# An antibody Fv against a Caulobacter BrnT toxin

The target is a BrnT family toxin from Caulobacter, possibly one domain of the full protein.

Target sequence: MQFDVQFDPAKNQANIAKHGVSLERAPEMDIRAVLVDERHDYGEVRYRALGFIDGVAHCLVFTDRQGELRAISLRRAHQKEMKRYVSQANG

The binder is an antibody Fv with a heavy and a light variable domain.

Starting design: VH: DVQLVESGGGLVQPGGSRKLSCAASGFTFSVSNMHWVRQAPEMGLEWVAYIGIFGSQTYYGDTVKGRFTISRDNPKNTLFLQMTSLRSEDTAMYYCARESMIGGIYLNYMAYWGQGTSVTVSS VL: NIMLTQSPSSLAVSAGERVTMSCKSTQSLYDEDFDVTWLAWYQQKPGQSPKLLIYWAKYRHSGVPDRFTGSGSGTDFTLTINSVQPEDLAVYYCHQAEYGYTFGGGTKLEIK

This is the structural model for those sequences.
Amino acid sequence: MQFDVQFDPAKNQANIAKHGVSLERAPEMDIRAVLVDERHDYGEVRYRALGFIDGVAHCLVFTDRQGELRAISLRRAHQKEMKRYVSQANG
Amino acid sequence: DVQLVESGGGLVQPGGSRKLSCAASGFTFSVSNMHWVRQAPEMGLEWVAYIGIFGSQTYYGDTVKGRFTISRDNPKNTLFLQMTSLRSEDTAMYYCARESMIGGIYLNYMAYWGQGTSVTVSS
Amino acid sequence: NIMLTQSPSSLAVSAGERVTMSCKSTQSLYDEDFDVTWLAWYQQKPGQSPKLLIYWAKYRHSGVPDRFTGSGSGTDFTLTINSVQPEDLAVYYCHQAEYGYTFGGGTKLEIK
Repeated sequence: MQFDVQFDPAKNQANIAKHGVSLERAPEMDIRAVLVDERHDYGEVRYRALGFIDGVAHCLVFTDRQGELRAISLRRAHQKEMKRYVSQANG
Repeated sequence: DVQLVESGGGLVQPGGSRKLSCAASGFTFSVSNMHWVRQAPEMGLEWVAYIGIFGSQTYYGDTVKGRFTISRDNPKNTLFLQMTSLRSEDTAMYYCARESMIGGIYLNYMAYWGQGTSVTVSS
Repeated sequence: NIMLTQSPSSLAVSAGERVTMSCKSTQSLYDEDFDVTWLAWYQQKPGQSPKLLIYWAKYRHSGVPDRFTGSGSGTDFTLTINSVQPEDLAVYYCHQAEYGYTFGGGTKLEIK
């Protein structure tokens, strides 16, 4: 039950086409940092997670709906993005 | 206020089983990685287990691997530790701990701890 | 397996004195992906749960008095209390999160 991630199937198809990664892989992520995604007013709180799938850095955007996590996008991340979160925590 | 309340401890015989719970409130539980840490009487801290936000990534200390199972129920804001094949050396205070938000980022540090629940394994 | 060795195991000082304690790791705790060192210090007062003091080797957690200072890098780390207060009576633990999760054995601080 907790291993199932929710997502919009249409968004998953778009994510695979754009990034080559299925949103189904979100639970495989070893998450090292999570922050609130404040880039826009989405009408709900969105989060970004940084971590690793098979040793490769990834960035997951997701939301929480009363404890049910919903994946929105998943992509590979650059080392520069990982270091940026440290700068923000210290800033 | 952030609160973590452990329960389910008590006296148990060697070889027995016990399930601990940790009720969380005052923060968004589903986006926090969580830990169990124990402390035997008059001893230091020993990390026991970790669980990621999806419940799928779990890691265990060597002394409990294969006997303990960490799990979570995100809708109910509850963390669990299922203990089996208990031994006298498992006697300890068991704390649940939340990885902390620092500067808007949840990180791999245990900033918030519960008060603990005591488990005593004795014949 | 990574080990953290803390020294001394205990010490006693008078209030107002400067105290240092050591934590040594068998492997570097530097994470080049995040450009941080995954070393923390925790304080546990008698009868209480542990409290986070220092994260990333050198940064004070919110509400921690500025007399507490973390320093060091790589494998060698120091916690300093610049002017010890009576309420600093506690056991201090270092902790690493680079290779799993490991606590050091602790340093017990007593106030004369």

The site spans the target's strand from Asp30 to Leu35, neighbouring strands bearing Phe52, Phe62 and Leu69, a short helix at Pro27, and the C-terminal helix from Gln79 to Asn90. All structures and binding effects here are computed predictions, not laboratory results.

Numbering runs sequentially along each chain rather than by an antibody scheme. Binder residues are labelled heavy or light, and unlabelled residues are the target's. Each candidate is built on, and compared with, the current lead, initially the starting design.

## The Ile31 strand and its flanking patches

The first candidate is heavy S56I + I102Y + Y106F with light F34L. Heavy Ser56 hydrogen-bonds to the Pro27 backbone, heavy Ile102 grazes Ala89, heavy Tyr106 pairs backbones with Val34, and light Phe34 lies against Arg32, Phe52, Met82 and Val86. The changes leave the binder's predicted hold much looser. Light Leu34 keeps those neighbours and heavy Tyr102 gains packing, but heavy Phe106 pairs with Arg32 instead, and the bonds to the Pro27 and Ile31 backbones vanish. Disturbed backbone recognition may be the cost.

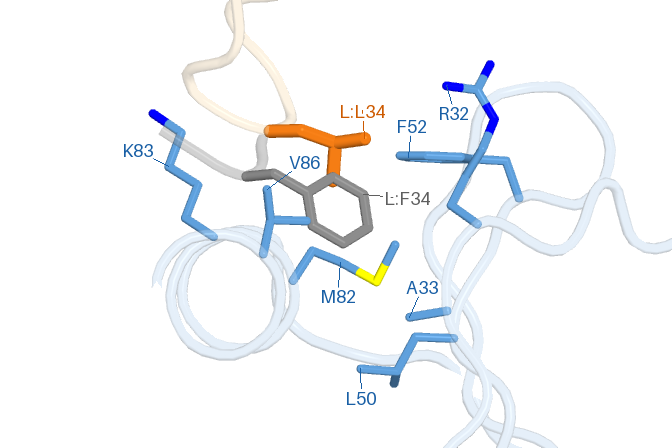
Light F34L beside Arg32, Phe52, Met82 and Val86, with the old side chain gray, the new one orange and target residues blue. Each close-up shows one of several predicted models, with close polar atoms joined by dashes; the text goes by what most predictions agree on, which may be fewer bonds.

Heavy N33Q with light E98Y alters an asparagine bonded to the Ile31 backbone and a glutamate that skims Arg32. In their presence, predicted binding appears enhanced, and both are carried forward. The longer heavy Gln33 keeps the bond and also packs against Ile31, while the backbone of light Tyr98 bonds to Arg32. Either added contact could explain the gain.

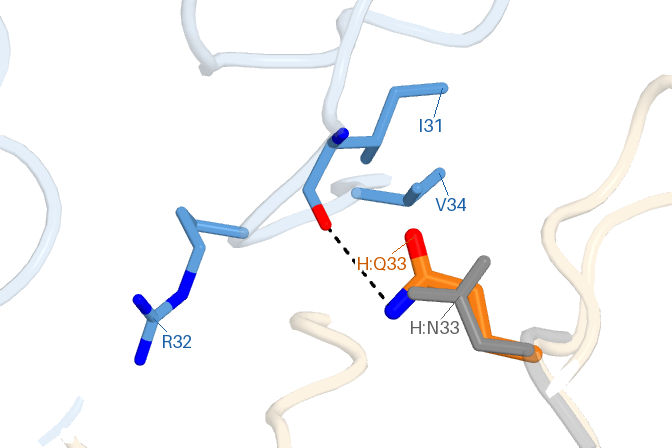
Heavy N33Q with Ile31, Arg32 and Val34.

Next comes heavy V31I + M101D with light F34W. Heavy Val31 rests on Tyr47 and Phe62, heavy Met101 has no stable partner, and light Phe34 sits between Phe52 and the C-terminal helix. Against the current lead, this binder shows essentially no change in predicted affinity, and is not kept. Heavy Ile31 retains both neighbours, and light Trp34 trades Phe52 for Ala33 and Leu50. Lost bonds to Ile31 and Asn90 may offset any benefit.

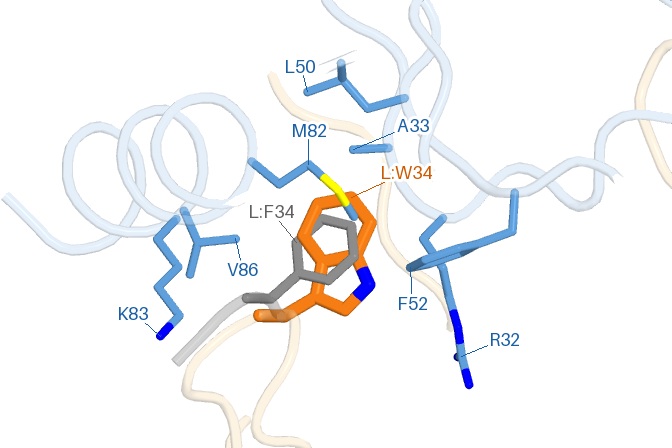
Light F34W among Arg32, Ala33, Leu50, Phe52, Met82 and Val86.

In heavy F54Y + G104R with light D33E + F34L, the original heavy Phe54 fills a patch of Val5, Ala26, Pro27, Leu60 and Leu69. Heavy Gly104 hovers near Val34, and both light residues touch Phe52. The variant is predicted to bind worse. Heavy Arg104 gains a backbone bond to Val36, but heavy Tyr54 loses Val5, light Leu34 loses Phe52, and the Ile31 bond goes. A hydroxyl plausibly suits that nonpolar patch poorly.

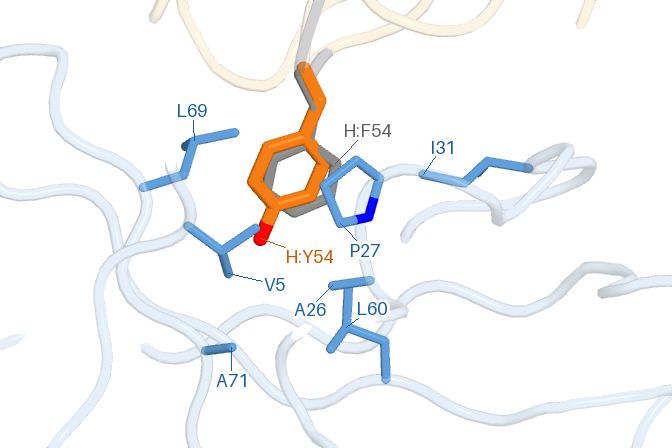
Heavy F54Y with Val5, Ala26, Pro27, Leu60 and Leu69.

## The C-terminal helix and the Asp64 edge

Heavy Y59I + I105V replaces a tyrosine that brushes Asp30 and an isoleucine touching Leu35, Tyr85 and Ala89. The pair leaves the modelled hold about as it was, so the current lead stays. Heavy Ile59 makes no lasting contact and heavy Val105 gives up Tyr85, suggesting that neither lost contact matters much here.

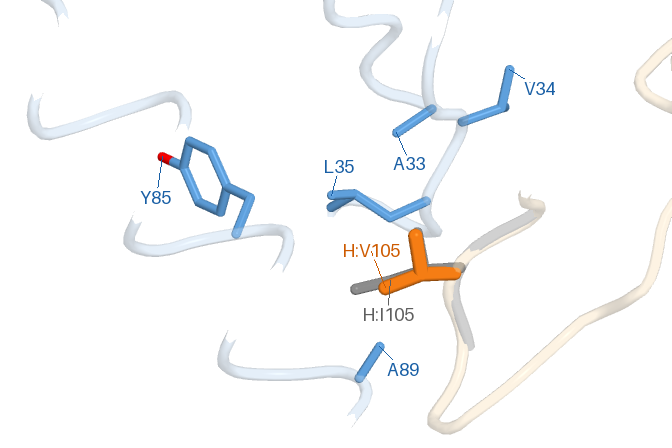
Heavy I105V near Leu35, Tyr85 and Ala89.

The next candidate is heavy S30Y with light D33F + Y59H. Heavy Ser30 hydrogen-bonds to Asp64, light Asp33 touches Phe52, and light Tyr59 lies on Asn90. With these changes, predicted binding appears greatly diminished. Light Phe33 adds packing on Ala57, Gln79 and Met82, but light His59 disengages and the bonds to Asp64, Val34 and Asn90 disappear. The added bulk may push the binder off its polar anchors.

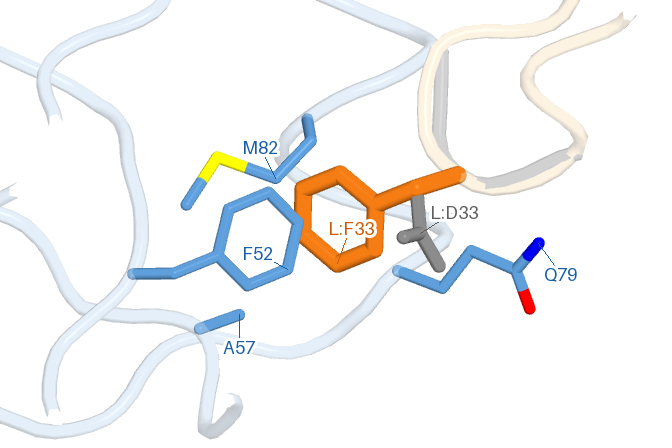
Light D33F with Phe52, Ala57, Gln79 and Met82.

Heavy S30A + Y50V + Y106V with light F34M alters the serine bonded to Asp64, a tyrosine grazing Ile31, the Val34 backbone partner, and the ring against Arg32 and Phe52. Compared with the current lead, the binder shows a predicted loss of affinity. Heavy Val106 preserves the pairing, which needs no ring. The likelier costs are that heavy Ala30 cannot bond to Asp64, light Met34 misses Arg32, and heavy Gln33 leaves Ile31.

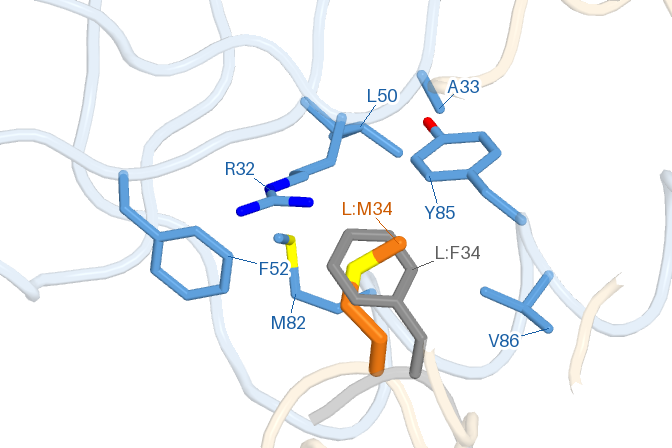
Light F34M beside Arg32, Phe52, Met82 and Val86.

Heavy S30G + I102V + I105L with light Y59L changes the Asp64 partner, two isoleucines near Ala89, and the tyrosine on Asn90. This variant is expected to bind worse. Heavy Leu105 swaps Tyr85 for Ala33, light Leu59 hardly reaches Asn90, and the bonds to Asp64, Ile31 and Asn90 are lost. Tyrosine, alanine and glycine at heavy 30 all forfeit the Asp64 bond, which points to a role for serine, although none is tested alone.

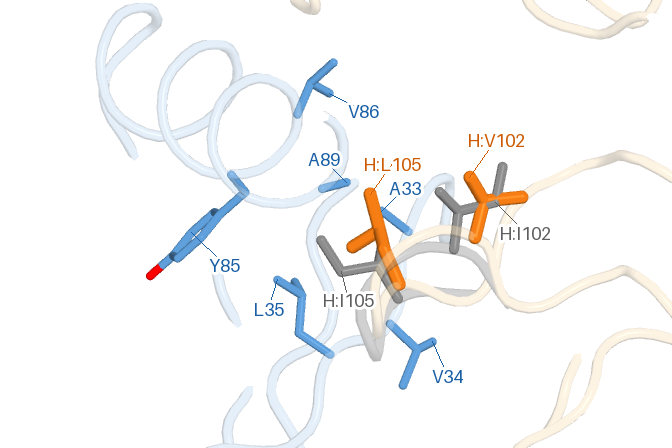
Heavy I105L + I102V with Ala33, Leu35, Tyr85 and Ala89.

Light E32Y + D35Q + Y55N lies along the helix, where light Glu32 bonds to Gln79 through its backbone, light Asp35 touches Lys83, and light Tyr55 bonds to Asn90. The trio leaves the predicted hold much as it was and is not retained. The Gln79 and Lys83 contacts survive, so they probably need no acidic side chain. The shorter light Asn55 loses Asn90 with little net effect.

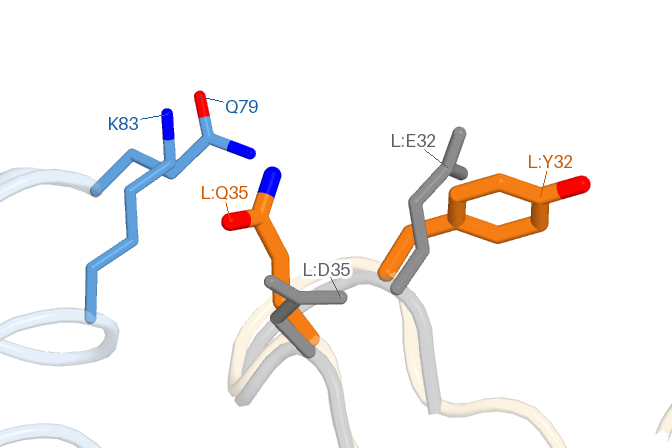
Light D35Q + E32Y beside Gln79 and Lys83.

## The surface from Pro27 to Arg32

Heavy V31I + F54S + N108Y comes with light W38Y. Heavy Val31 touches Tyr47 and Phe62, heavy Phe54 fills the Val5 patch, heavy Asn108 skims Ile31 and Arg32, and light Trp38 leans on Arg32. In their presence, predicted binding appears sharply diminished. No reliable arrangement of the complex emerges, so new contacts cannot be read. Replacing a ring in a nonpolar patch with a small polar serine is a likely cause, though not an isolated one.

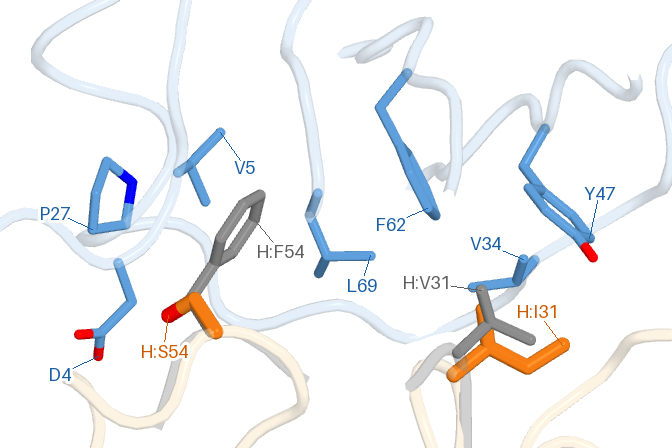
Heavy F54S + V31I with Val5, Pro27, Tyr47, Phe62 and Leu69.

Heavy I105Y with light A97D replaces the isoleucine on Leu35, Tyr85 and Ala89, and an alanine whose backbone bonds to Arg32. Relative to the current lead, the binder shows lower computed affinity. Light Asp97 adds a salt bridge to Arg32 and heavy Tyr105 trades Tyr85 for Gln88, while heavy Ser56 lets go of Pro27. The salt bridge may not repay the cost of stripping water from its charges, or the larger ring may shift the binder.

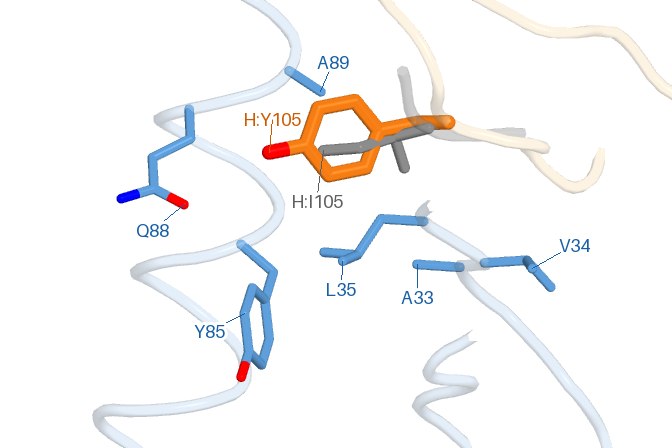
Heavy I105Y near Leu35, Tyr85, Gln88 and Ala89.

Another candidate is heavy Q57L + N108P with light A97V. Heavy Gln57 bonds to the Glu28 backbone and touches Met29, heavy Asn108 just reaches Arg32, and light Ala97 bonds to that arginine. The variant is predicted to bind better and becomes the current lead. Heavy Leu57 gives up its bond to rest on Asp30, heavy Pro108 packs against Arg32, and light Val97 keeps the backbone bond. Nonpolar cover for the arginine's long side chain may help, as may a proline-stiffened loop.

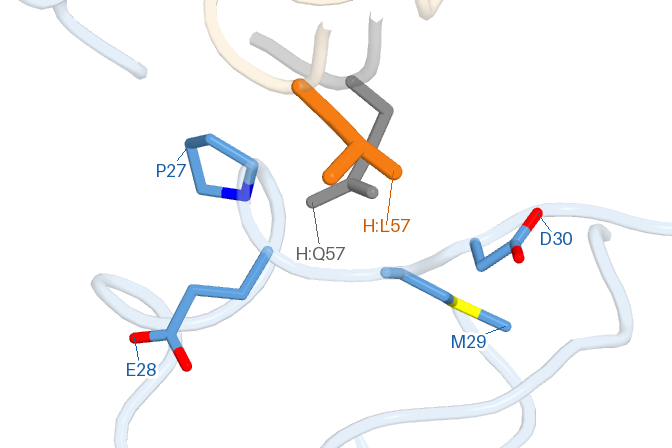
Heavy Q57L beside Glu28, Met29 and Asp30.

Heavy S56K + Y106L + A111G is combined with light F34W. Heavy Ser56 bonds to Pro27, heavy Tyr106 pairs with Val34, heavy Ala111 has no stable partner, and light Phe34 now touches Leu50 besides its earlier neighbours. The changes leave the predicted hold tighter, and all four are carried forward. Heavy Lys56 packs on Pro27 without the bond, heavy Leu106 keeps the pairing, and light Trp34 exchanges Phe52 for Ala33. The broader ring may fit better, but its earlier appearance in a neutral candidate suggests that accompanying changes matter.

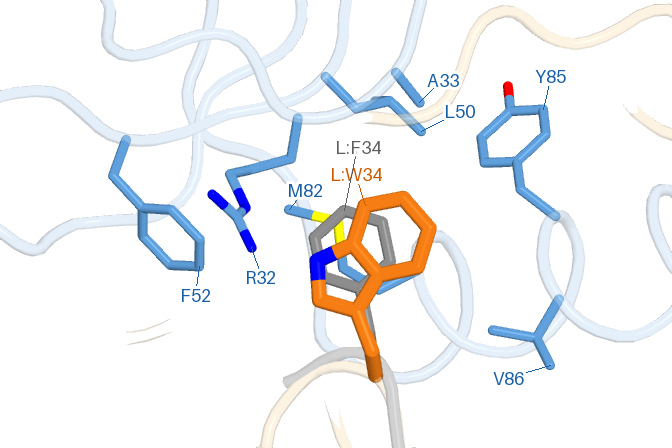
Light F34W with Arg32, Ala33, Leu50, Phe52, Met82 and Val86.

## The Phe62, Asp30 and helix contacts

Heavy V31F + L57I alters the valine on Tyr47 and Phe62 and the leucine on Asp30. With this pair, modelled binding appears diminished. Heavy Phe31 spreads onto Thr63, Asp64 and Leu69, and heavy Ile57 adds Glu28, yet packing on Ala33 and the Gln79 bond are lost. Extra bulk at one end may tilt the other away.

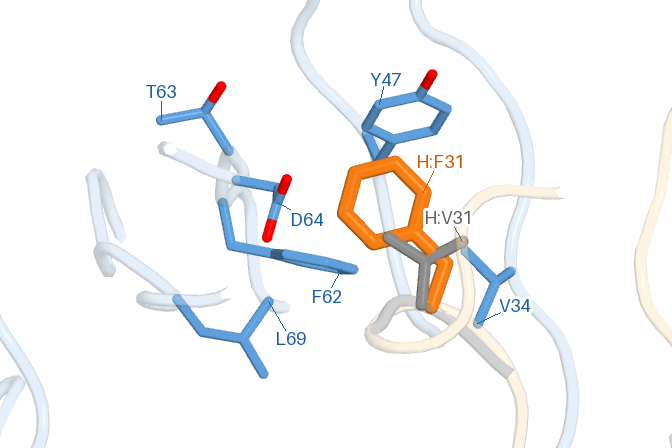
Heavy V31F among Tyr47, Phe62, Thr63, Asp64 and Leu69.

Next is heavy L107K with light D35Y + Y55Q + W56H. Heavy Leu107 touches Ala33, light Asp35 touches Lys83, light Tyr55 bonds to Asn90, and light Trp56 covers Val86, Ala89 and Asn90. The binder shows a predicted loss of affinity against the current lead. Light Tyr35 keeps Lys83, but light Gln55 disengages, light His56 only brushes Asn90, and heavy Lys107 leaves Ala33, bringing a like charge near Arg32. Lost nonpolar cover is a likely cause.

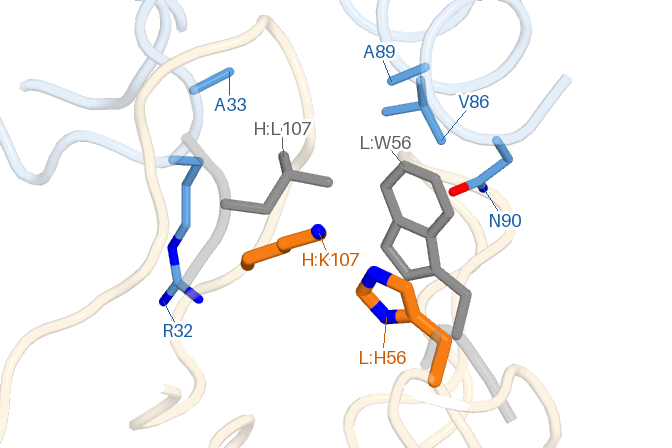
Light W56H and heavy L107K with Arg32, Ala33, Val86, Ala89 and Asn90.

Heavy G104H with light V36G + Y59K changes a glycine near Val34 and Leu35, a valine on Val86, and the tyrosine on Asn90. The variant is predicted to bind about as well and is not kept. Heavy His104 only skims the strand, and both light positions largely lose contact. They may be peripheral, or new packing elsewhere on Leu69, Asp30 and Arg32 may compensate.

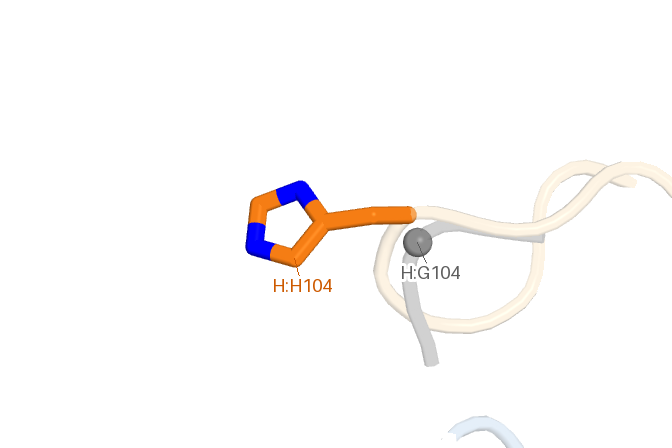
Heavy G104H, with no target residue near enough to be drawn.

Heavy L57W with light W34F replaces the leucine on Asp30 and the tryptophan between Ala33 and the helix. Together they leave the predicted hold looser. Heavy Trp57 adds Glu28, while heavy Tyr59 loses a bond to Asp30. Light Phe34 regains Phe52 but drops Ala33 and Val86. Either crowding near Asp30 or the smaller ring could be responsible.

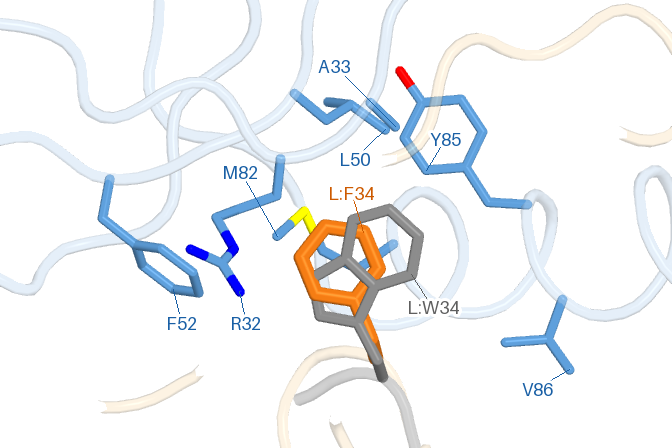
Light W34F with Arg32, Ala33, Leu50, Phe52, Met82 and Val86.

## The whole interface

The best design overall carries heavy N33Q + S56K + Q57L + Y106L + N108P + A111G and light F34W + A97V + E98Y. It is predicted to bind far better than the starting design, with a confidently modelled interface.

Final design: VH: DVQLVESGGGLVQPGGSRKLSCAASGFTFSVSQMHWVRQAPEMGLEWVAYIGIFGKLTYYGDTVKGRFTISRDNPKNTLFLQMTSLRSEDTAMYYCARESMIGGILLPYMGYWGQGTSVTVSS VL: NIMLTQSPSSLAVSAGERVTMSCKSTQSLYDEDWDVTWLAWYQQKPGQSPKLLIYWAKYRHSGVPDRFTGSGSGTDFTLTINSVQPEDLAVYYCHQVYYGYTFGGGTKLEIK

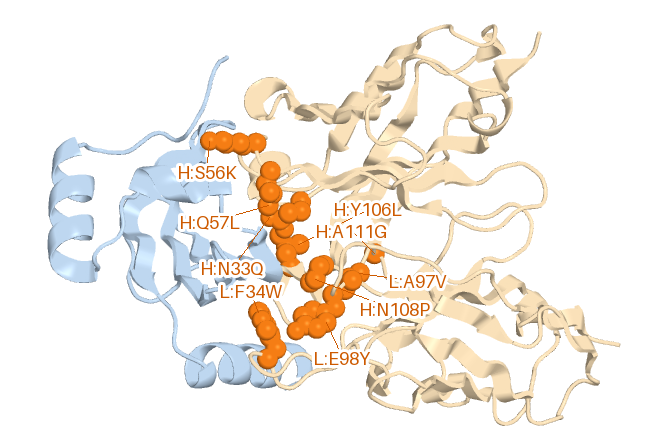
The final complex, with the target pale blue, the binder pale orange, and side chains that differ from the start as orange spheres.

## What this target wants

Because changes come in groups, each preference is an inference. The predictions favor an aromatic anchor on either side of the Ile31 strand: phenylalanine at heavy 54 for the patch of Val5, Leu60 and Leu69, and tryptophan at light 34 for Ala33, Leu50, Met82 and Val86. They also favor tryptophan at light 56 across the helix.

Along the strand, they favor backbone pairing between heavy 106 and Val34, for which leucine suffices. Glutamine at heavy 33 suits Ile31, leucines at heavy 57 and 107 suit Asp30 and Ala33, and proline at heavy 108 with valine at light 97 suits Arg32. Near Asp64 and Phe62, they favor serine at heavy 30 and a modest branched residue at heavy 31.

The predictions argue against polar groups at heavy 54, charges at heavy 107 or light 97, and bulky rings at heavy 30, 31, 57 or 105. Added packing tends to accompany weaker predicted binding when it displaces existing anchors, especially the Val34 pairing.